# Fitting a nanobody to a Bacteroidota monooxygenase

A site that mixes hydrocarbon with charge poses two problems at once: a binder must cover the nonpolar surface closely, yet supply partners for the polar groups it takes out of water. The site studied here, on an antibiotic biosynthesis monooxygenase from Bacteroidota (possibly a single domain of it), was of this kind.

Target sequence: MITVKVTYTVQPAFAQQNLENIRRFMKDFREMEGFQYAVYTSADGNTFTHISHHNDAAVQQRVLAVPSFLAFQQQRDASGLTGEPQIEVLHLADAVRPII

Starting nanobody (VHH): QVQLQESGGGLVQAGGSLRLSCAASGRTDSTYIMGWFRKAPGKEREFVAAIITFVNRIYYADSVKGRFAFSRDNAKNTVYLQMNSLKPEDTAVYYCVAKENEDLTVDKPELYDYWGQGTQVTVSS

The predicted pose of the binder on its target:
Amino acid sequence: MITVKVTYTVQPAFAQQNLENIRRFMKDFREMEGFQYAVYTSADGNTFTHISHHNDAAVQQRVLAVPSFLAFQQQRDASGLTGEPQIEVLHLADAVRPII
Amino acid sequence: QVQLQESGGGLVQAGGSLRLSCAASGRTDSTYIMGWFRKAPGKEREFVAAIITFVNRIYYADSVKGRFAFSRDNAKNTVYLQMNSLKPEDTAVYYCVAKENEDLTVDKPELYDYWGQGTQVTVSS
């Protein structure tokens, strides 16, 4: 299982659009299997954390190729992020129930 | 256990374009970063561009940003470097690189596990 955490901060003027773009790709993700994907926001709504779990690399590649997700990435990156996204590979230590 | 084969180098006039290709073979599903470095005579290896594969995040050296475009074809296990608006200072041997470890630093050559043989790019004025 591949687990990735990505955190980034958008300019306040883009925050609502970013959330709308996330909702669009999450709709498409709900039609797919073999992964878990969650998005969190900070209290001011400008910092986003995405946590993903994929069964394997093949599932991950299919998720990364979803057109609505690619469109989200392009718009977020073009919006002028306030810094580089922070990317971290995580290893599951424990969970109350299966993640996927 | 990844093999990398570059192609597409050559001689071009300043302002011209070239497209480099790197075909990867072997166990490519375990690579975290794929990218390009270059070495000019008398200079150290310089980071050019890389992708963190599992998040589709592409990084460029400042010296090439806006002129070079990195892309990847996952079905062919191939990465590309489209080089536009070439300058004489872009003259170098270009190396395809790949990394299997979880250190996501893109710009340190000593952290890359696999290196291709290199392809010469020469930009004449």
């Amino acid at each position: 299982m591949i687990t990735v955490k990505v955190t980034y901060t958008v300019q306040p003027a883009f925050a609502q659009q970013n959330l709308e773009n996330i909702r669009r790709f999450m709709k498409d993700f709900r039609e797919m299997e073999g992964f878990q994907y969650a998005v969190y926001t900070s209290a001011d709504g400008n910092t986003f954390t995405h946590i993903s779990h994929h069964n394997d690399a093949a599932v991950q590649q299919r998720v990364l190729a979803v057109p609505s997700f690619l469109a989200f990435q392009q718009q977020r990156d073009a919006s002028g992020l306030t810094g580089e996204p922070q990317i971290e590979v995580l290893h599951l230590a424990d969970a109350v129930r299966p993640i996927i | 256990q990844v093999q990398l084969q570059e192609s597409g180098g050559g001689l071009v006039q300043a302002g011209g374009s070239l497209r480099l290709s790197c075909a990867a073979s072997g166990r490519t599903d375990s690579t975290y970063i794929m990218g390009w470095f270059r070495k000019a005579p008398g200079k150290e290896r310089e980071f050019v561009a890389a992708i963190i594969t599992f998040v589709n995040r592409i990084y460029y050296a400042d010296s090439v940003k806006g002129r070079f475009a990195f892309s990847r074809d996952n079905a062919k296990n191939t990465v590309y470097l489209q080089m536009n608006s070439l300058k004489p200072e872009d003259t170098a041997v270009y190396y395809c690189v790949a990394k299997e470890n979880e250190d996501l630093t893109v710009d340190k050559p000593e952290l890359y596990d696999y290196w291709g043989q290199g392809t010469q790019v020469t930009v004449s004025s």

Residues are numbered sequentially along each chain, rather than by an antibody scheme. All structures and binding effects were computed, not measured.

The target's strands presented nonpolar V4, V6, P85, I87 and V89. Its helices contributed A57, Q60, Q61, L64, Q73, R76 and D77, and its loops E84 and H91. The nanobody met this surface with its three binding loops, CDR1, CDR2 and CDR3. In each round, a script mutated the best nanobody so far, called the parent, and the variant was compared with it.

## Round 1: Position 54

Changing F to I at position 54, in CDR2, improved predicted binding. The phenylalanine had rested against the target's V4, I87 and V89. Isoleucine kept V4 and reached Q60, while the binder's neighboring T53 gained a backbone hydrogen bond to the target's Q61. A smaller, branched side chain may have let the loop settle more comfortably. This variant became the parent.

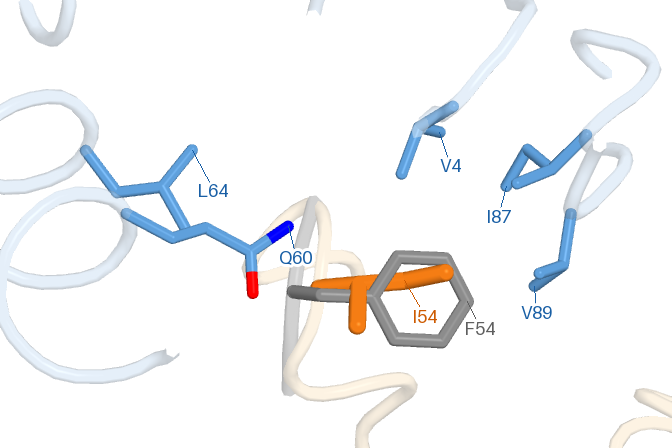
F to I at position 54, with the old side chain in gray, the new one in orange, and target residues V4, Q60, L64, I87 and V89 in blue. Throughout, dashed lines are the polar contacts of just the one model drawn; the discussion ignores those that don't recur across predictions.

## Round 2: Positions 102 and 104

Two CDR3 mutations, E to L at position 102 and L to P at position 104, gave a variant that ranked far lower. The parent's E102 had lain against the target's V89 and hydrogen-bonded to H91, and its L104 had touched the target's I87. The variant could not be placed reliably. Leucine cannot make that hydrogen bond and proline restricts the backbone, so either could have been responsible. The parent was kept.

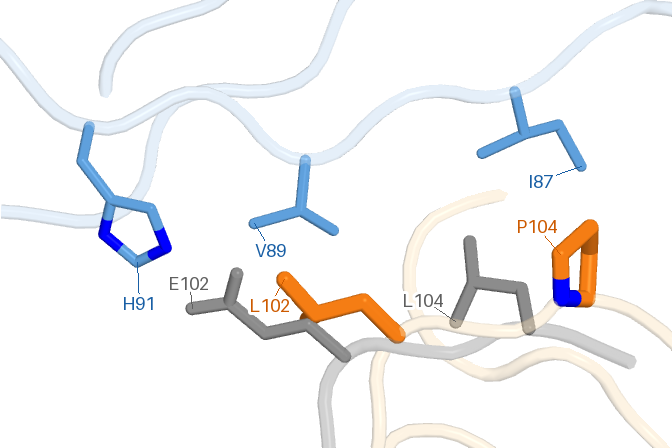
E to L at position 102 and L to P at position 104, beside target I87, V89 and H91.

## Round 3: Positions 56, 57 and 59

CDR2 received N to D at position 56, R to Y at position 57 and Y to H at position 59. Predicted binding was reduced, and the mutations were dropped.

The binder's R57 had formed salt bridges with the target's D77 and E84, despite lying near the like-charged R76. Tyrosine contacted the target's D77, P85 and I87 and hydrogen-bonded to E84, but carried no charge. The binder's H59 and K65 also engaged E84, while D56 only grazed the target's L64 and T53 lost its bond to Q61. The new contacts apparently did not repay the losses.

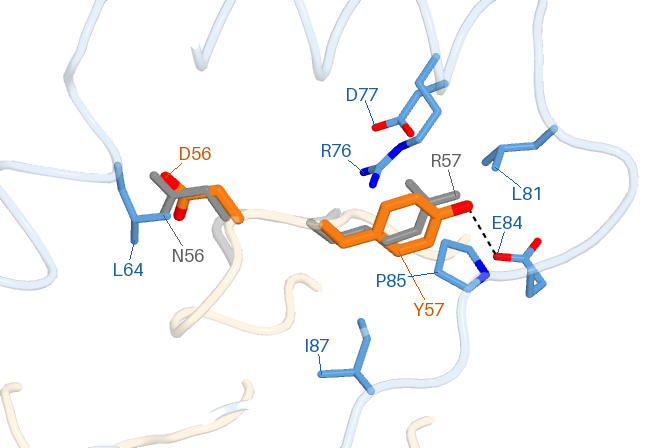
R to Y at position 57 and N to D at position 56, among target residues including L64, R76, D77 and E84.

## Round 4: Position 102

With E to R at position 102 alone, the nanobody was expected to be a weaker binder. Glutamate had touched the target's V89 and hydrogen-bonded to H91, whereas arginine found no lasting partner. A carboxylate can accept a hydrogen bond from histidine, a role that the longer, positive arginine presumably could not fill. Glutamate stayed.

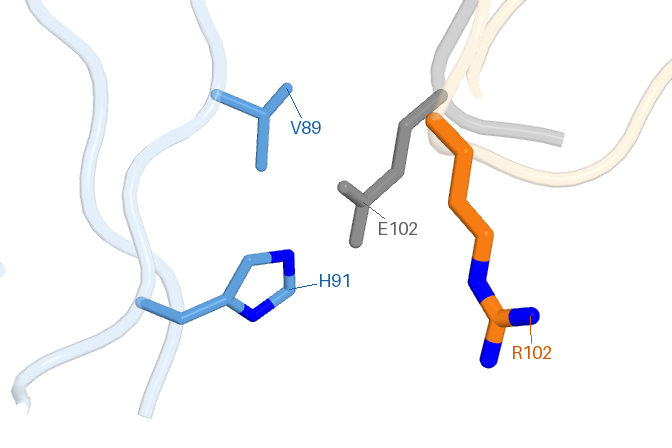
E to R at position 102, near target V89 and H91.

## Round 5: Positions 32, 55 and 104

Each loop took a mutation: Y to H at position 32 in CDR1, V to I at position 55 in CDR2, and L to F at position 104 in CDR3. The variant ranked higher and became the parent.

Valine 55 had touched the target's I87 and made a backbone hydrogen bond to Q73. Isoleucine spread across V6, P85 and I87, with a backbone bond to R76. Phenylalanine 104 covered the target's V89 as well as I87, while histidine 32 gave up the tyrosine's contact with V89.

Elsewhere, the binder's D29 gained contact with the target's A57 and a backbone bond to Q61, and I52 reached I87. Its T53, I54 and N56 let go of Q61, Q60 and L64, respectively. Fuller coverage of the nonpolar strands plausibly helped, but this round could not apportion the credit.

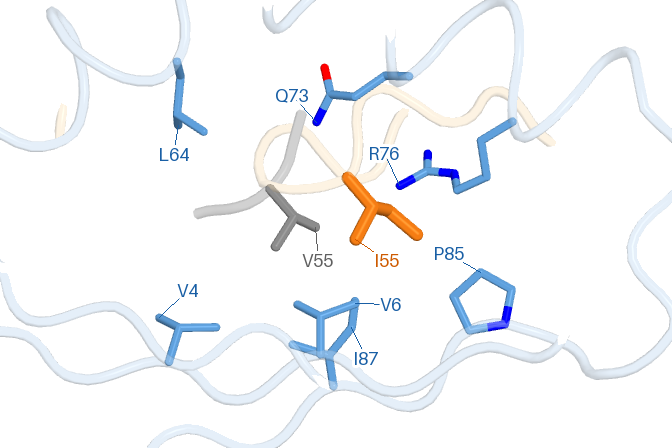
V to I at position 55, among target residues including V6, Q73, R76, P85 and I87.

## Round 6: Position 31

Predicted binding fell after T to V at position 31, in CDR1. Neither side chain had a persistent target contact, so the effect was probably indirect. Replacing a hydroxyl with a methyl may have disturbed the loop, since the binder's D29 lost the target's A57 and Q61. In CDR2, the backbone bond to the target's Q73 moved from I54 to I55, and contacts with Q60 and L64 returned. Threonine was retained.

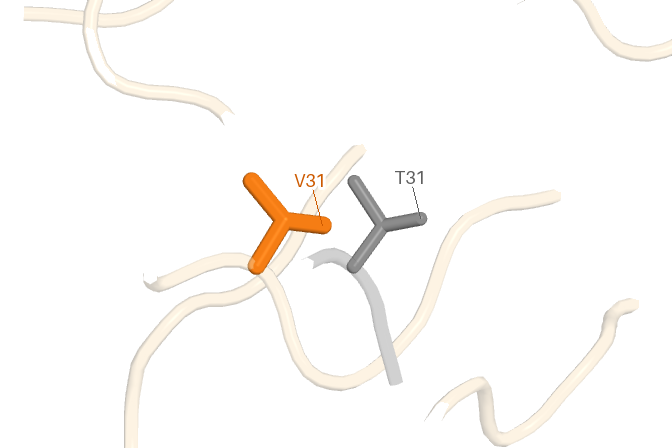
T to V at position 31, with no target residue close enough to be drawn.

## Round 7: Positions 54, 102 and 103

I to F at position 54 was combined with E to L at position 102 and D to N at position 103. Predicted binding was greatly reduced, and no dependable arrangement of the complex emerged. The variant had replaced the isoleucine beside the target's V4 and the glutamate bonded to H91, both at positions already shown to be sensitive. The binder's D103 had held no stable contact, and its part remained unknown. The parent stood.

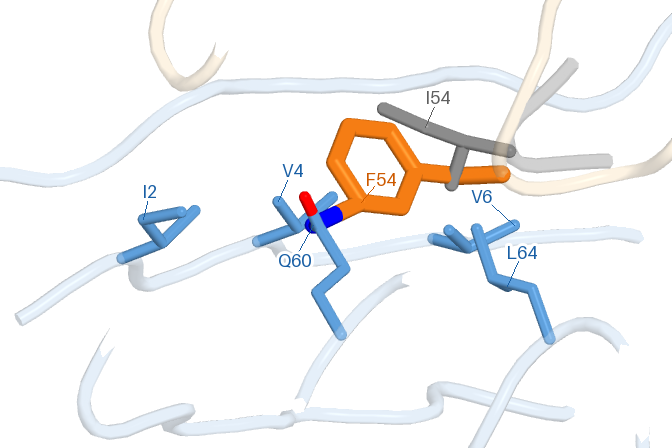
I to F at position 54, near target I2, V4, V6, Q60 and L64.

## Round 8: Positions 30 and 53

S to I at position 30, in CDR1, and T to L at position 53, in CDR2, produced what was expected to be a stronger binder. Both replaced a small hydroxyl-bearing side chain with a larger hydrocarbon. Position 30 only brushed the target's A57 before and after, and position 53 lost its faint contact with L64. The contacts did not explain the gain. Both mutations were carried forward.

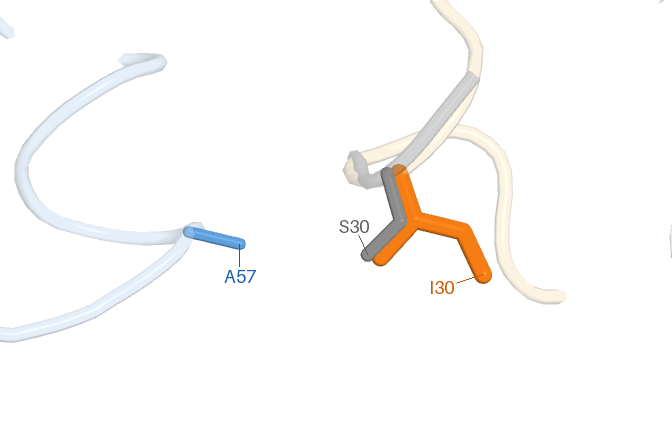
S to I at position 30, next to target A57.

## Round 9: Positions 57, 59 and 102

A variant with R to L at position 57, Y to R at position 59 and E to Q at position 102 ranked far below the parent. In that parent, R57 paired with the target's D77 and E84, Y59 hydrogen-bonded to E84, and E102 bonded to H91. Altering all three left the binding geometry uncertain. Leucine cannot form salt bridges, and glutamine keeps glutamate's shape without its charge, but the individual costs could not be separated. None was adopted.

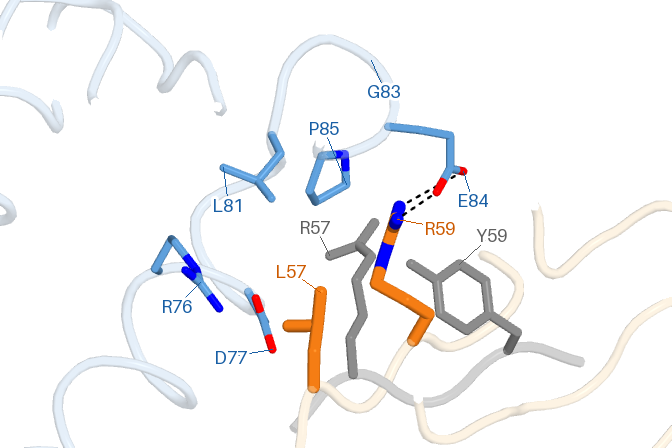
R to L at position 57 and Y to R at position 59, with target residues including R76, D77, E84 and P85.

## Round 10: Position 59

On its own, Y to R at position 59 reduced predicted binding. Arginine stayed against the target's E84 and replaced the tyrosine's hydrogen bond with a salt bridge. Meanwhile, the binder's N56 lost contact with the target's Q73, and the backbone bond to Q73 shifted from I54 to I55. With the binder's R57 already paired to E84, another positive charge may have added too little to offset that rearrangement. Tyrosine was kept.

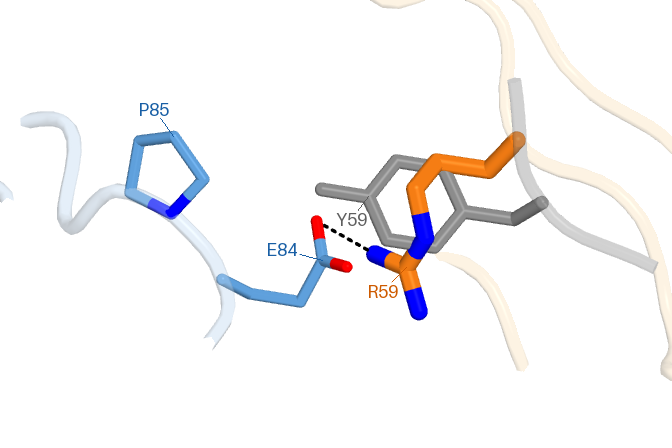
Y to R at position 59, beside target E84 and P85.

## Round 11: Position 55

The reversal I to V at position 55 was expected to give a much weaker binder. Valine still touched the target's I87 but lost V6 and P85, and its backbone bonded to Q73 instead of R76. The binder's D29 and N56 also slipped from the target's A57 and Q73. Isoleucine is only one methylene larger, yet that reach seemed necessary to span the nonpolar patch. It remained in the parent.

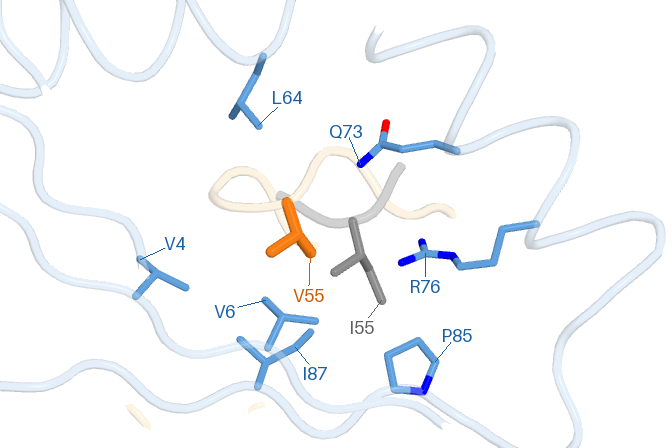
I to V at position 55, facing target residues including V6, Q73, R76, P85 and I87.

## Round 12: Positions 32, 102 and 104

This round brought H to Y at position 32, E to T at position 102 and F to L at position 104. Predicted binding dropped sharply. The short threonine kept the target's V89 but not the hydrogen bond to H91, and leucine kept I87 but not V89. Position 32 merely exchanged a glancing contact with the target's V89 for one with I2. The CDR3 losses were the likelier cause, and the variant was discarded.

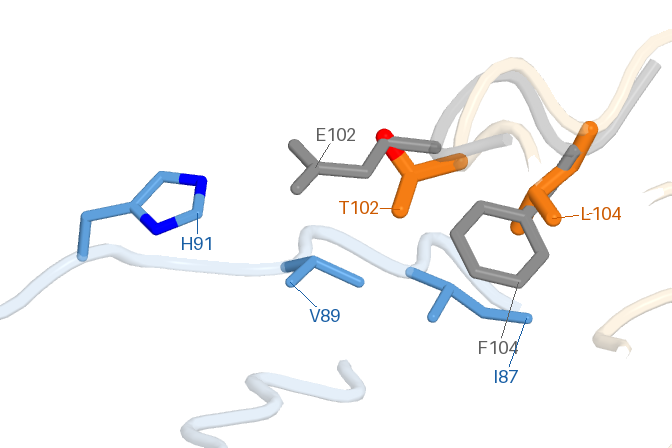
E to T at position 102 and F to L at position 104, opposite target I87, V89 and H91.

## Round 13: Positions 52 and 102

Pairing I to F at position 52, in CDR2, with E to K at position 102 sent the variant far down the ranking. Its placement on the target was unresolved. An aromatic ring might have crowded the spot where isoleucine met the target's I87, and lysine reversed the charge facing H91, as arginine had. The parent was unchanged.

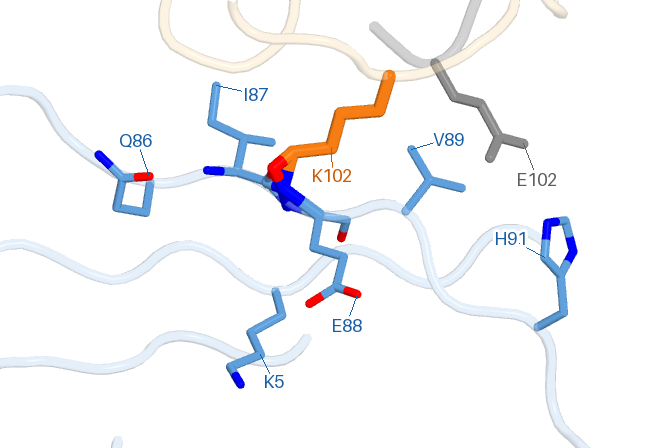
E to K at position 102, near target residues including K5, E88, V89 and H91.

## Round 14: Positions 30, 54 and 58

The mutations were I to G at position 30, I to F at position 54 and I to K at position 58, and the variant ranked lower. Glycine lost a marginal contact with the target's A57, while position 58, in CDR2, had no consistent partner either way. Phenylalanine kept the target's V4 and the backbone bond to Q73, and added Q60. These contacts offered no clear explanation, although the result agreed with the earlier preference for isoleucine at 54. All three isoleucines stayed.

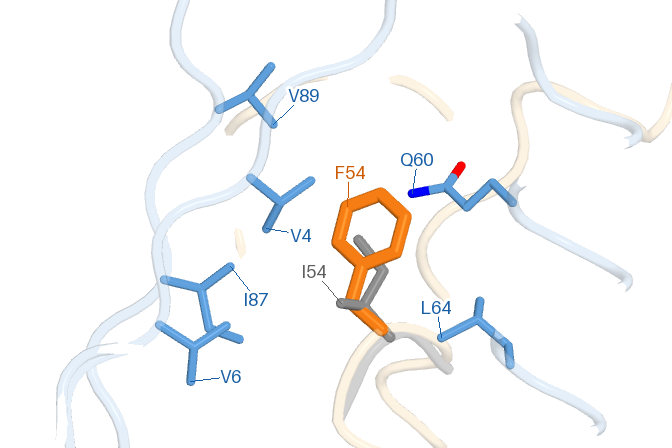
I to F at position 54, surrounded by target residues including V4, V6, Q60 and L64.

## Round 15: Positions 56, 59 and 102

After N to G at position 56, Y to L at position 59 and E to K at position 102, predicted binding was far weaker. No trustworthy model of the complex resulted. The mutations removed the amide lying against the target's Q73, the hydroxyl available to E84 and the carboxylate facing H91. Losing these polar partners together may have left little to orient the nanobody. The variant was set aside.

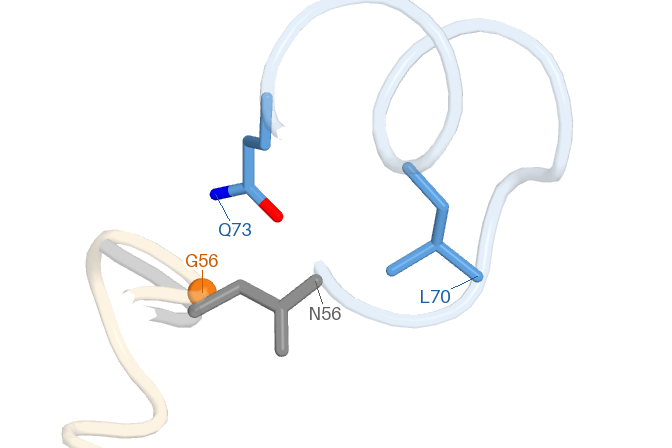
N to G at position 56, near target L70 and Q73.

## Round 16: Positions 52, 57 and 102

I to L at position 52, R to S at position 57 and E to L at position 102 together ranked much lower. Again the nanobody had no well-defined position. Leucine 52 was a modest change of shape beside the target's I87, but serine could not replace the salt bridges to D77 and E84, nor leucine 102 the bond to H91. The polar losses were the more plausible cause, and the parent was retained.

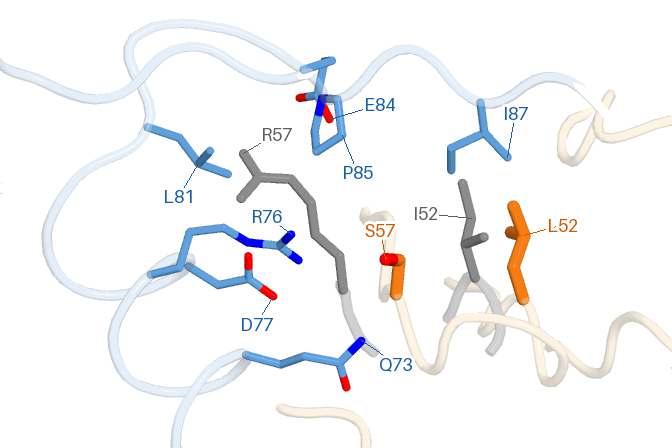
R to S at position 57 and I to L at position 52, with target residues including D77, E84, P85 and I87.

## Round 17: Positions 31, 54 and 55

With T to I at position 31, I to F at position 54 and I to V at position 55, a far weaker binder was expected. Position 31 stayed off the target. Phenylalanine touched the target's V4, Q60 and V89, while valine kept V6 and I87 but lost P85 and bonded to Q73 rather than R76. The binder's D29, N56 and R57 no longer rested against A57, Q73 and D77, respectively. Valine 55 had been very costly alone and may have accounted for much of the decline. Nothing was carried forward.

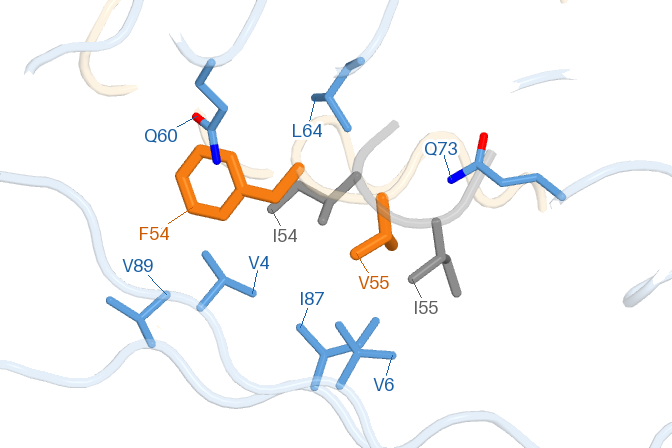
I to V at position 55 and I to F at position 54, among target residues including V4, V6, Q73, I87 and V89.

## Round 18: Position 104

Made alone, F to L at position 104 greatly reduced predicted binding. Phenylalanine had covered the target's I87 and V89, whereas leucine reached only I87. Both are hydrophobic, so the ring's breadth was probably what counted. This mutation could by itself have explained much of the loss in round 12. Phenylalanine was kept.

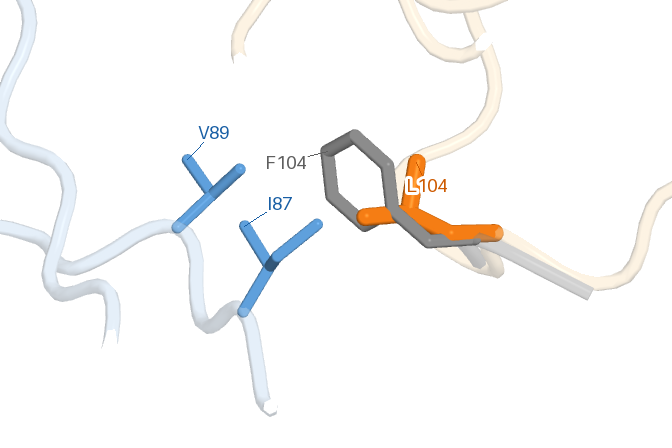
F to L at position 104, against target I87 and V89.

## What the target wants from a binder

The best design was the parent established in round 8. It carried I30, H32, L53, I54, I55 and F104 in place of the starting residues, ranked far above the starting nanobody, and had a confidently predicted interface.

Final sequence: QVQLQESGGGLVQAGGSLRLSCAASGRTDITHIMGWFRKAPGKEREFVAAIILIINRIYYADSVKGRFAFSRDNAKNTVYLQMNSLKPEDTAVYYCVAKENEDFTVDKPELYDYWGQGTQVTVSS

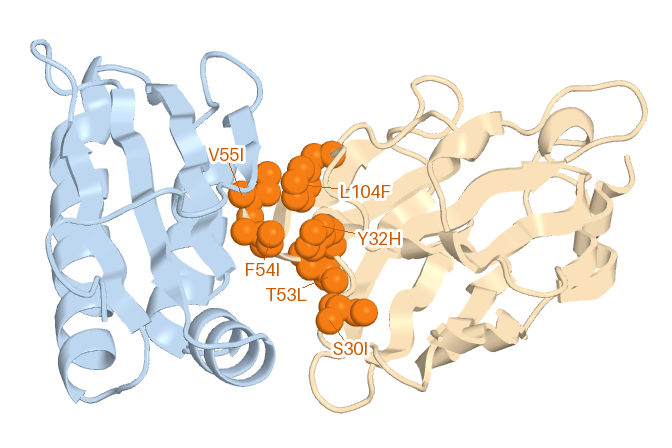
The final complex, with the target in pale blue, the binder in pale orange, and side chains that differ from the start as orange spheres.

The predictions favored carefully sized hydrophobic side chains over the target's strands. The strongest evidence was for isoleucine at binder position 55, spanning V6, P85 and I87, and phenylalanine at 104, covering I87 and V89. Larger was not always better, since isoleucine outranked phenylalanine at 54, beside the target's V4. The binder's I52 added contact with I87, though it was never varied alone.

Around this core, the predictions favored specific polar partners. Every variant lacking glutamate at binder position 102, opposite the target's H91, ranked lower, although only arginine was tested there in isolation. Tyrosine at 59 was preferred to arginine against the target's E84. Arginine at 57 paired with D77 and E84, and its replacements fared worse, always in combination with other mutations. The binder's D29 and N56 rested against the helices, at Q61 and Q73.

The changes to avoid, by these predictions, were shrinking positions 55 or 104, restoring the ring at 54, removing the charges at 57 or 102, adding a positive charge at 59, and replacing threonine 31 with a hydrocarbon side chain, even though it lay off the interface.